# Tuning a nanobody against LURP-one-related 6

This site on the rosid Protein LURP-one-related 6 poses a problem of mixed chemistry: exposed aliphatic and aromatic side chains lie among acidic and basic ones. A binder has to cover the greasy surfaces while leaving nearby charges with water or a suitable partner.

Target sequence: MAIVSKIYCSSSQLVFMVRKRPHVVNGGGFVATDCSQKVVFRVDGCGILGTKDELILRGSDGEALLLIRRKGAMVEALSIYRTWKGYTFDYEGAAKLVFSLKEPKSCLARSNAIRICVEPKERKKDWDFEIKGYFPDRDCSIVDSRGNIVAQVGAKKEVDELMASKDLYRVVVKPGMDQAFVFGVIATLDYVHGESTRC

Starting nanobody sequence: QVQLQESGGGLVQAGGSLRLSCTYSGQRFSIFRVGWFRQAPGKERETVATILWGAGFTQYADAVKGRFTISRDNAKDTVYLEMNSLKPEDTAVYYCASISFRSPDWDYLNWGQGTQVTVSS

Computed backbone of the complex, before any changes:
Amino acid sequence: MAIVSKIYCSSSQLVFMVRKRPHVVNGGGFVATDCSQKVVFRVDGCGILGTKDELILRGSDGEALLLIRRKGAMVEALSIYRTWKGYTFDYEGAAKLVFSLKEPKSCLARSNAIRICVEPKERKKDWDFEIKGYFPDRDCSIVDSRGNIVAQVGAKKEVDELMASKDLYRVVVKPGMDQAFVFGVIATLDYVHGESTRC
Amino acid sequence: QVQLQESGGGLVQAGGSLRLSCTYSGQRFSIFRVGWFRQAPGKERETVATILWGAGFTQYADAVKGRFTISRDNAKDTVYLEMNSLKPEDTAVYYCASISFRSPDWDYLNWGQGTQVTVSS
């Protein structure tokens, strides 16, 4: 399912390792490496330009793949959600909205589910993906509206003992799922929970 | 490579206005975001305002909200900072900087040389 680009959709399941960067190194962020230890995705931490509530996902060649930004605070004061918008860019540099993510305010939530809509909406759906589990525990999934896991954060098996550190974790992306979209969502979860992408 | 040049600085009385310009040359389609920064003597450089090249999204430091406006003129390859209701605290060297669409290194920034703004009381 291409959300950012077809080139990030594999016919095979892929496994990535994520390493958080210390905040003292250019504001933190993280890198995602493939099974050959090649950096495939990169997220910068709190902006070198001092920007707030924004994230940039970059590919292996350093090209900006996604800009993810939060809606303004005054609008959010009247809402039970915080809303994040994800944008790609065309060849002319114009921004194109490709997803929105709604983060429920914890004090108002009967359900704490983070939900994501692919944009533009082509069907009358409330949401396309939901986060199950809890990202800070490194035990969470991106799940589609039918209940299928499309990406998994963390490991349930004892095969990889290196998963004991919360600064190094595994991400599994199911066949056909857009990897850049998955890591855009993970960058947002990291930010929301006050981790390496947030100063 | 993108090259940046600031202009429009000078001496102004408190309450006055200035417009700074940041003109760039080189690979124009490589620019992703432009920001204005300032540094007073003995202080750290701080962000004043930013604008996203393709979408026009802006952000401002709290100290300048409502007084400063960042804008872009595509035809002139120029980013402006309109500074109104200036205060002595706004006295600094003002820099523009850009970040590229393609940034092979983590800290890839292109900086201008700066323009002095002095606000007298």

All structures and outcomes here come from computation, and no affinity has been measured. Numbering runs sequentially along each chain, without an antibody numbering scheme. Every mutation is in the nanobody, and each variant is compared with its parent, the best design up to that point.

1. S100Q+F101E+S103L alters CDR3. In the parent, the backbones of these residues hydrogen-bond to the target: S100 to R58, F101 to R58 and A64, and S103 to R42 and G62. F101 also packs against the target's A64, F89 and G93. The variant is classed as strongly affinity-reducing in the prediction. No reliable binding mode emerges. Putting a carboxylate on a nonpolar patch is a plausible cause, but the other mutations may share the blame.

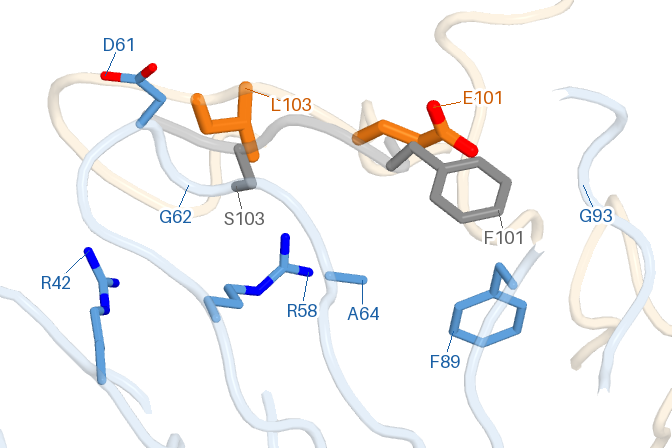
F101E and S103L near target R42, R58, A64 and F89, with old side chains in gray, new ones in orange and target residues in blue. Dashes in these pictures mark polar contacts in a single prediction; only those that persist from model to model count as bonds in the text.

2. D105G+W106G+L109D also changes CDR3. D105 only grazes the target's R42, W106 rests on its R21, V31, R42, V43 and D44, and L109 lies against its I48 and L49. This variant is predicted to bind about as well as the parent, which is retained. The glycines just brush target R42 and D44, and D109 finds no lasting partner. The binder's T47 and S100 lose hydrogen bonds, while its W111 picks up target L49 and its R102 reaches target E63. These new contacts may offset the losses.

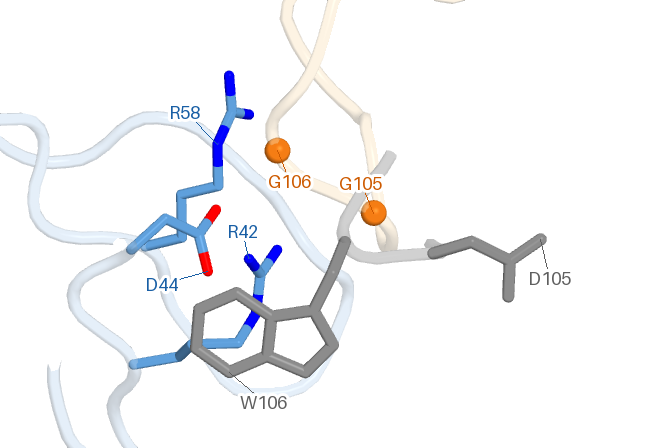
W106G and D105G near target R42, D44 and R58, with the old binder laid onto the new pose.

3. G54A adds a methyl group in CDR2, where the glycine skims the target's G93, A94 and A95. Swap it in and the binder ends up much weaker in the prediction. The model cannot place it with confidence. In this parent, the loop may depend on glycine's small size or backbone freedom, though the contacts do not settle the matter.

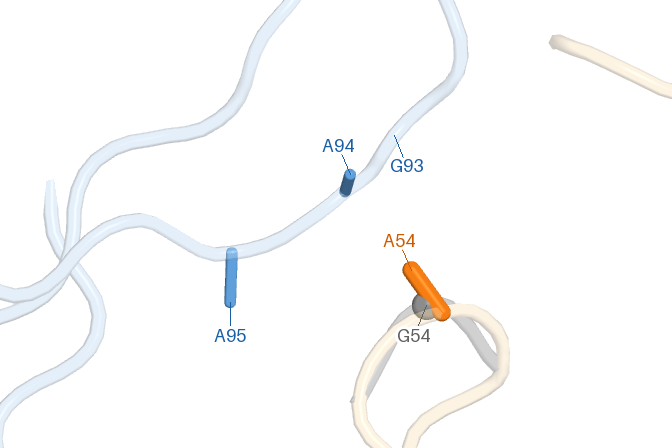
G54A beside target G93, A94 and A95.

4. F32P replaces a CDR1 ring that sits on the target's I56, A64, L67 and F89. Carrying it, the binder is expected to form a far weaker interaction than the parent. No dependable complex is obtained. Proline probably cannot cover this hydrophobic patch, and it also constrains the backbone.

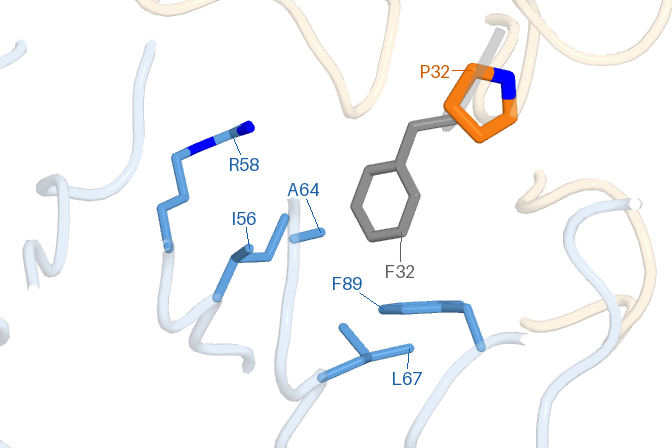
F32P with target I56, A64, L67 and F89.

5. R33N changes the next CDR1 residue, which packs on the target's L49 and forms a salt bridge with its E54. The variant's predicted engagement with the target fades sharply. Its placement is uncertain. Asparagine is short and neutral, so it likely supplies neither arginine's reach nor its charge.

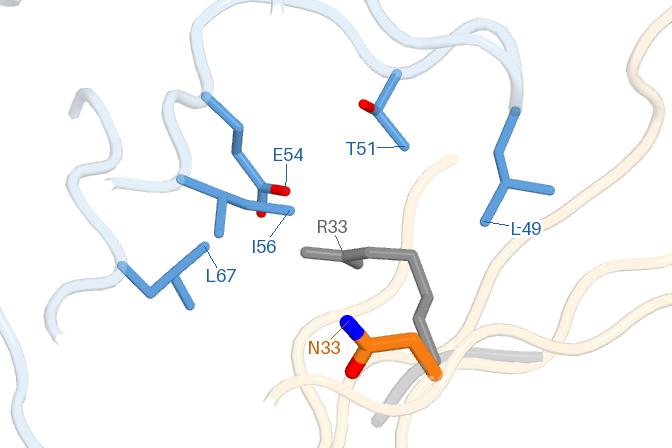
R33N near target L49, T51 and E54, with the variant laid onto the earlier design's pose.

6. R102L replaces a CDR3 arginine that meets the target's D61 through packing, a salt bridge and a hydrogen bond to its backbone. When it is applied, modelled binding weakens greatly. No convincing pose remains. Leucine has no charge or side-chain donor, making it a likely mismatch for this acidic target loop.

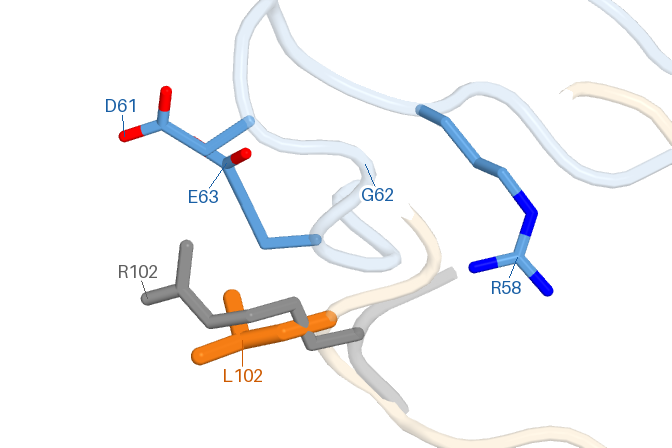
R102L near target R58, D61, G62 and E63.

7. F57Y+R102Y+D105Y introduces tyrosines in CDR2 and CDR3. F57 lies on the target's L67, R69 and Y87, R102 pairs with its D61, and D105 lightly touches its R42. The prediction classes this combination as strongly affinity-reducing. The binder has no well-defined position. Removing the charge at 102 could be enough, as R102L suggests, so the other tyrosines cannot be judged individually.

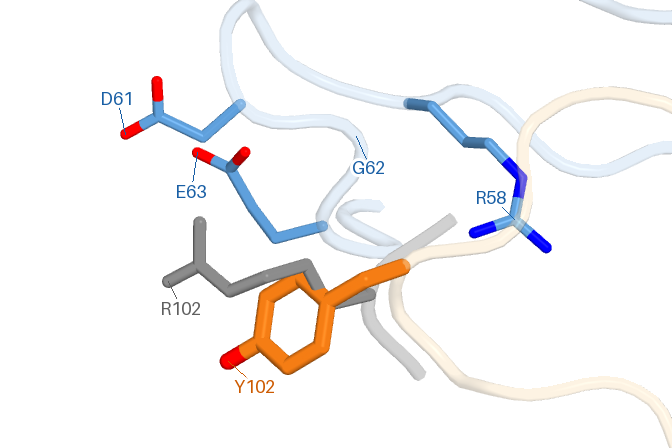
R102Y near target R58, D61, G62 and E63.

8. F32N puts a small amide in place of the ring covering the target's I56, A64, L67 and F89. This variant is predicted to be a weaker binder than the parent. Again there is no trustworthy pose. Since asparagine lacks proline's backbone restriction, the two results together suggest that the hydrophobic ring itself matters.

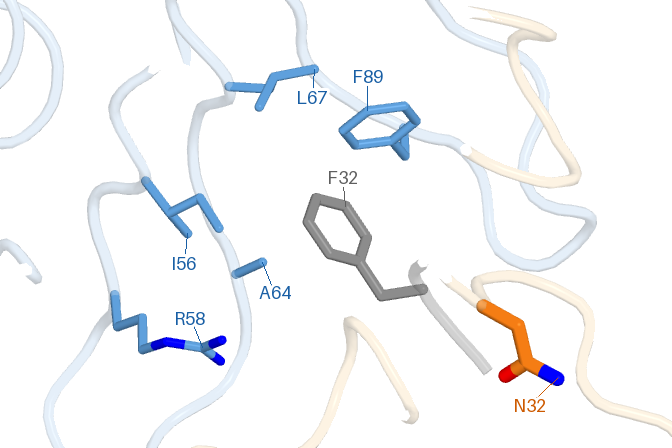
F32N with target I56, A64, L67 and F89.

9. I99F enlarges a CDR3 side chain that packs against the target's L49. With this swap, the binder ends up stronger in the prediction, and the variant becomes the parent. F99 still meets L49, and the backbone hydrogen bond to target R58 passes from the binder's S100 to its S103. S103 gives up target R42, and F101 loses its packing on target A64. The broader ring may cover the leucine better and reseat CDR3.

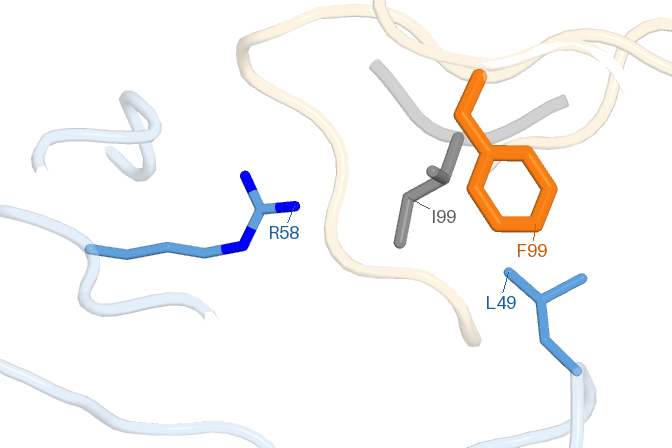
I99F with target L49 and R58.

10. W106G removes the CDR3 indole, which in the new parent rests on the target's N26 and D44. Carrying this mutation, the binder forms a much weaker predicted interaction. The model finds no secure arrangement. The same mutation is tolerated in variant 2, alongside other changes and without F99, so the tryptophan's value seems to depend on the rest of the loop.

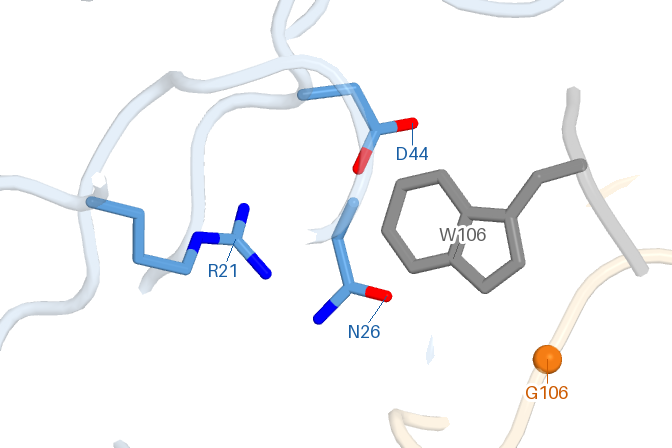
W106G near target R21, N26 and D44, with the variant laid onto the earlier design's pose.

11. G54F places a ring where the CDR2 glycine makes glancing contact with the target's G93, A94 and A95. The variant's computed engagement with the target fades. F54 does pack on G93, but the binder's F101 loses its backbone hydrogen bond with target A64. The added bulk may nudge CDR3 away, making the new contact a poor trade.

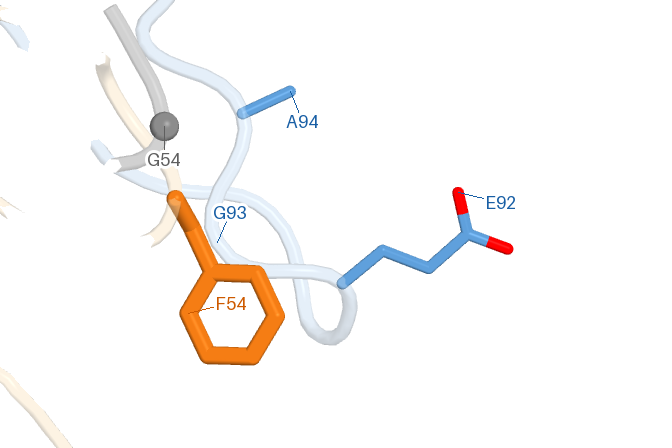
G54F beside target E92, G93 and A94.

12. I31P+G54A+A55L spans CDR1 and CDR2. I31 has no persistent target contact, G54 skims the target's G93, A94 and A95, and A55 just reaches its A95. When these are applied, binding is predicted to strengthen, and this variant becomes the parent. A54 now packs on target F89, and L55 on target Y87 and A95, while P31 stays clear of the target. The binder's F32 touches target L67 as F57 leaves it, and its R33 and T47 lose contacts with target L49. Extra nonpolar coverage is a plausible reason for the gain, but no single mutation can be credited. G54A alone fares badly in variant 3, so its effect apparently depends on the surrounding sequence.

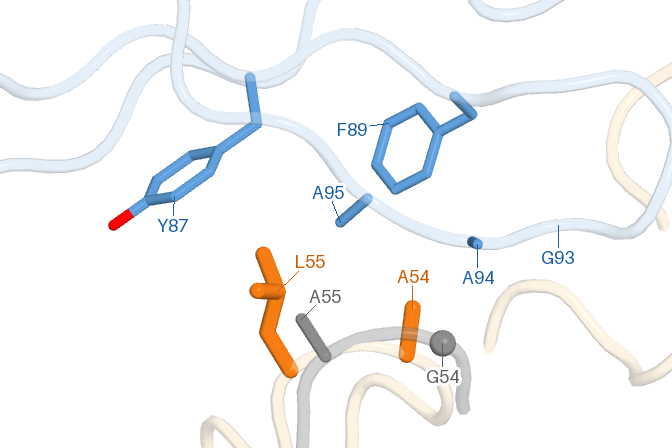
G54A and A55L with target Y87, F89, G93 and A95.

13. L52I moves the branch point of a CDR2 side chain that packs on the target's L67. It is classed as affinity-enhancing in the prediction and is carried forward. I52 keeps that contact, while the binder's R33 regains target L49 and its F32 leaves target L67. A subtly better fit among these neighbors is possible, though the contacts alone do not explain the gain.

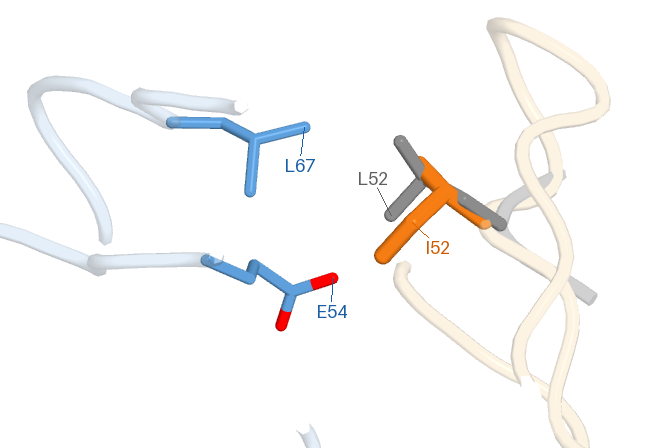
L52I with target E54 and L67.

14. F32W enlarges the CDR1 ring that now lies on the target's I56 and F89. This variant is expected to be a far weaker binder than the parent. W32 touches the same residues, but the binder's S103 loses its backbone hydrogen bond to target R58. The indole may crowd CDR3. Taken with proline and asparagine, this suggests that position 32 needs both hydrophobicity and a close match in size.

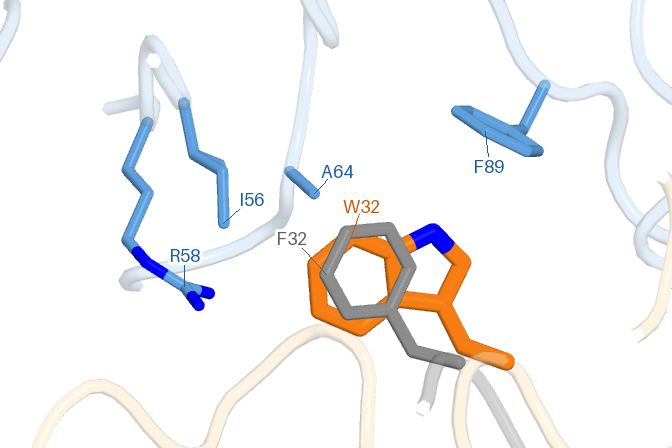
F32W with target I56, R58, A64 and F89.

15. R33L puts a purely nonpolar side chain in place of the arginine that packs on the target's L49 and pairs with its E54. Swap it in and the binder ends up far weaker in the model. The pose shifts: L33 and I52 meet target I48, and W106 meets target R58. The binder's F32 leaves target I56, and F101 loses target G93 and its hydrogen bond to R58. Both replacements at 33 remove the salt bridge, which probably helps hold the binder in register.

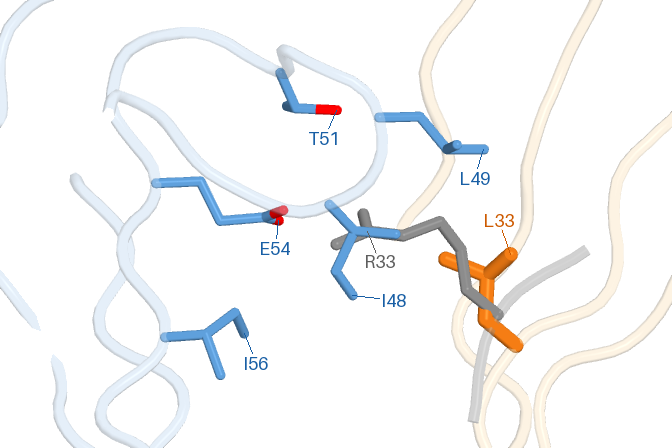
R33L near target I48, L49 and E54.

16. R102G removes the CDR3 side chain that forms a salt bridge with the target's D61. Carrying it, the binder is predicted to interact much more weakly than the parent. G102 only brushes target E63, the binder's F101 loses its hydrogen bond to target R58, and its D105 leaves target L49. Glycine may loosen the loop, but the lost positive charge is the feature shared with the leucine and tyrosine variants.

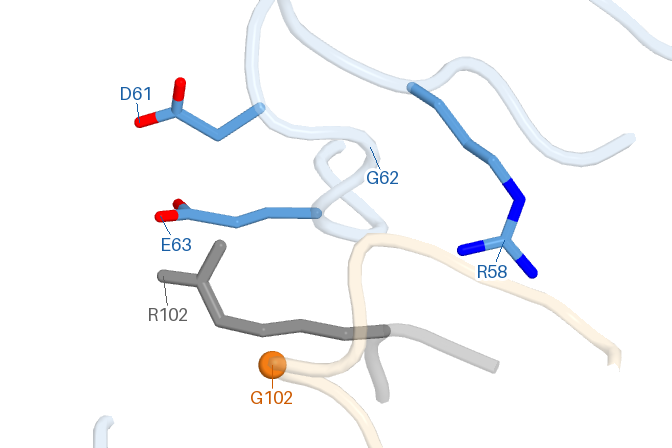
R102G near target R58, D61, G62 and E63.

The best design overall is variant 13, which carries I31P+L52I+G54A+A55L+I99F. It is predicted to bind far better than the starting nanobody, with a confidently modelled interface.

Final sequence: QVQLQESGGGLVQAGGSLRLSCTYSGQRFSPFRVGWFRQAPGKERETVATIIWALGFTQYADAVKGRFTISRDNAKDTVYLEMNSLKPEDTAVYYCASFSFRSPDWDYLNWGQGTQVTVSS

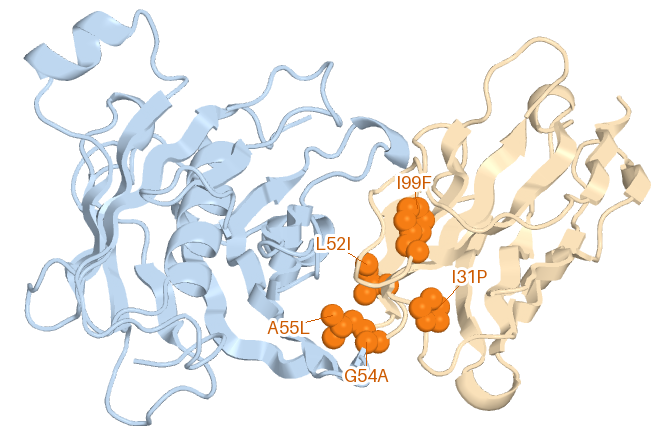
The final complex, with the target in pale blue, the binder in pale orange and the side chains that differ from the start as orange spheres.

For this target, the predictions favor well-fitted hydrophobic packing held in place by salt bridges. On the binder, phenylalanine suits position 32, against target I56 and F89, and position 99, against target L49. Isoleucine at 52 suits target L67. L55 covers target Y87, F89 and A95, although its support comes only as a package with P31 and A54. F101 packs on target F89 and G93, and the CDR3 backbone hydrogen-bonds to target R58 and A64. Arginines are favored at 33 and 102, facing target E54 and D61.

The predictions argue against neutralizing either arginine, making position 32 smaller, polar or bulkier, and putting a large ring at 54. They also disfavor mutations that cost the backbone hydrogen bonds of F101 or S103. A54 and the removal of W106 give different results in different backgrounds, so each needs testing in the sequence that will carry it.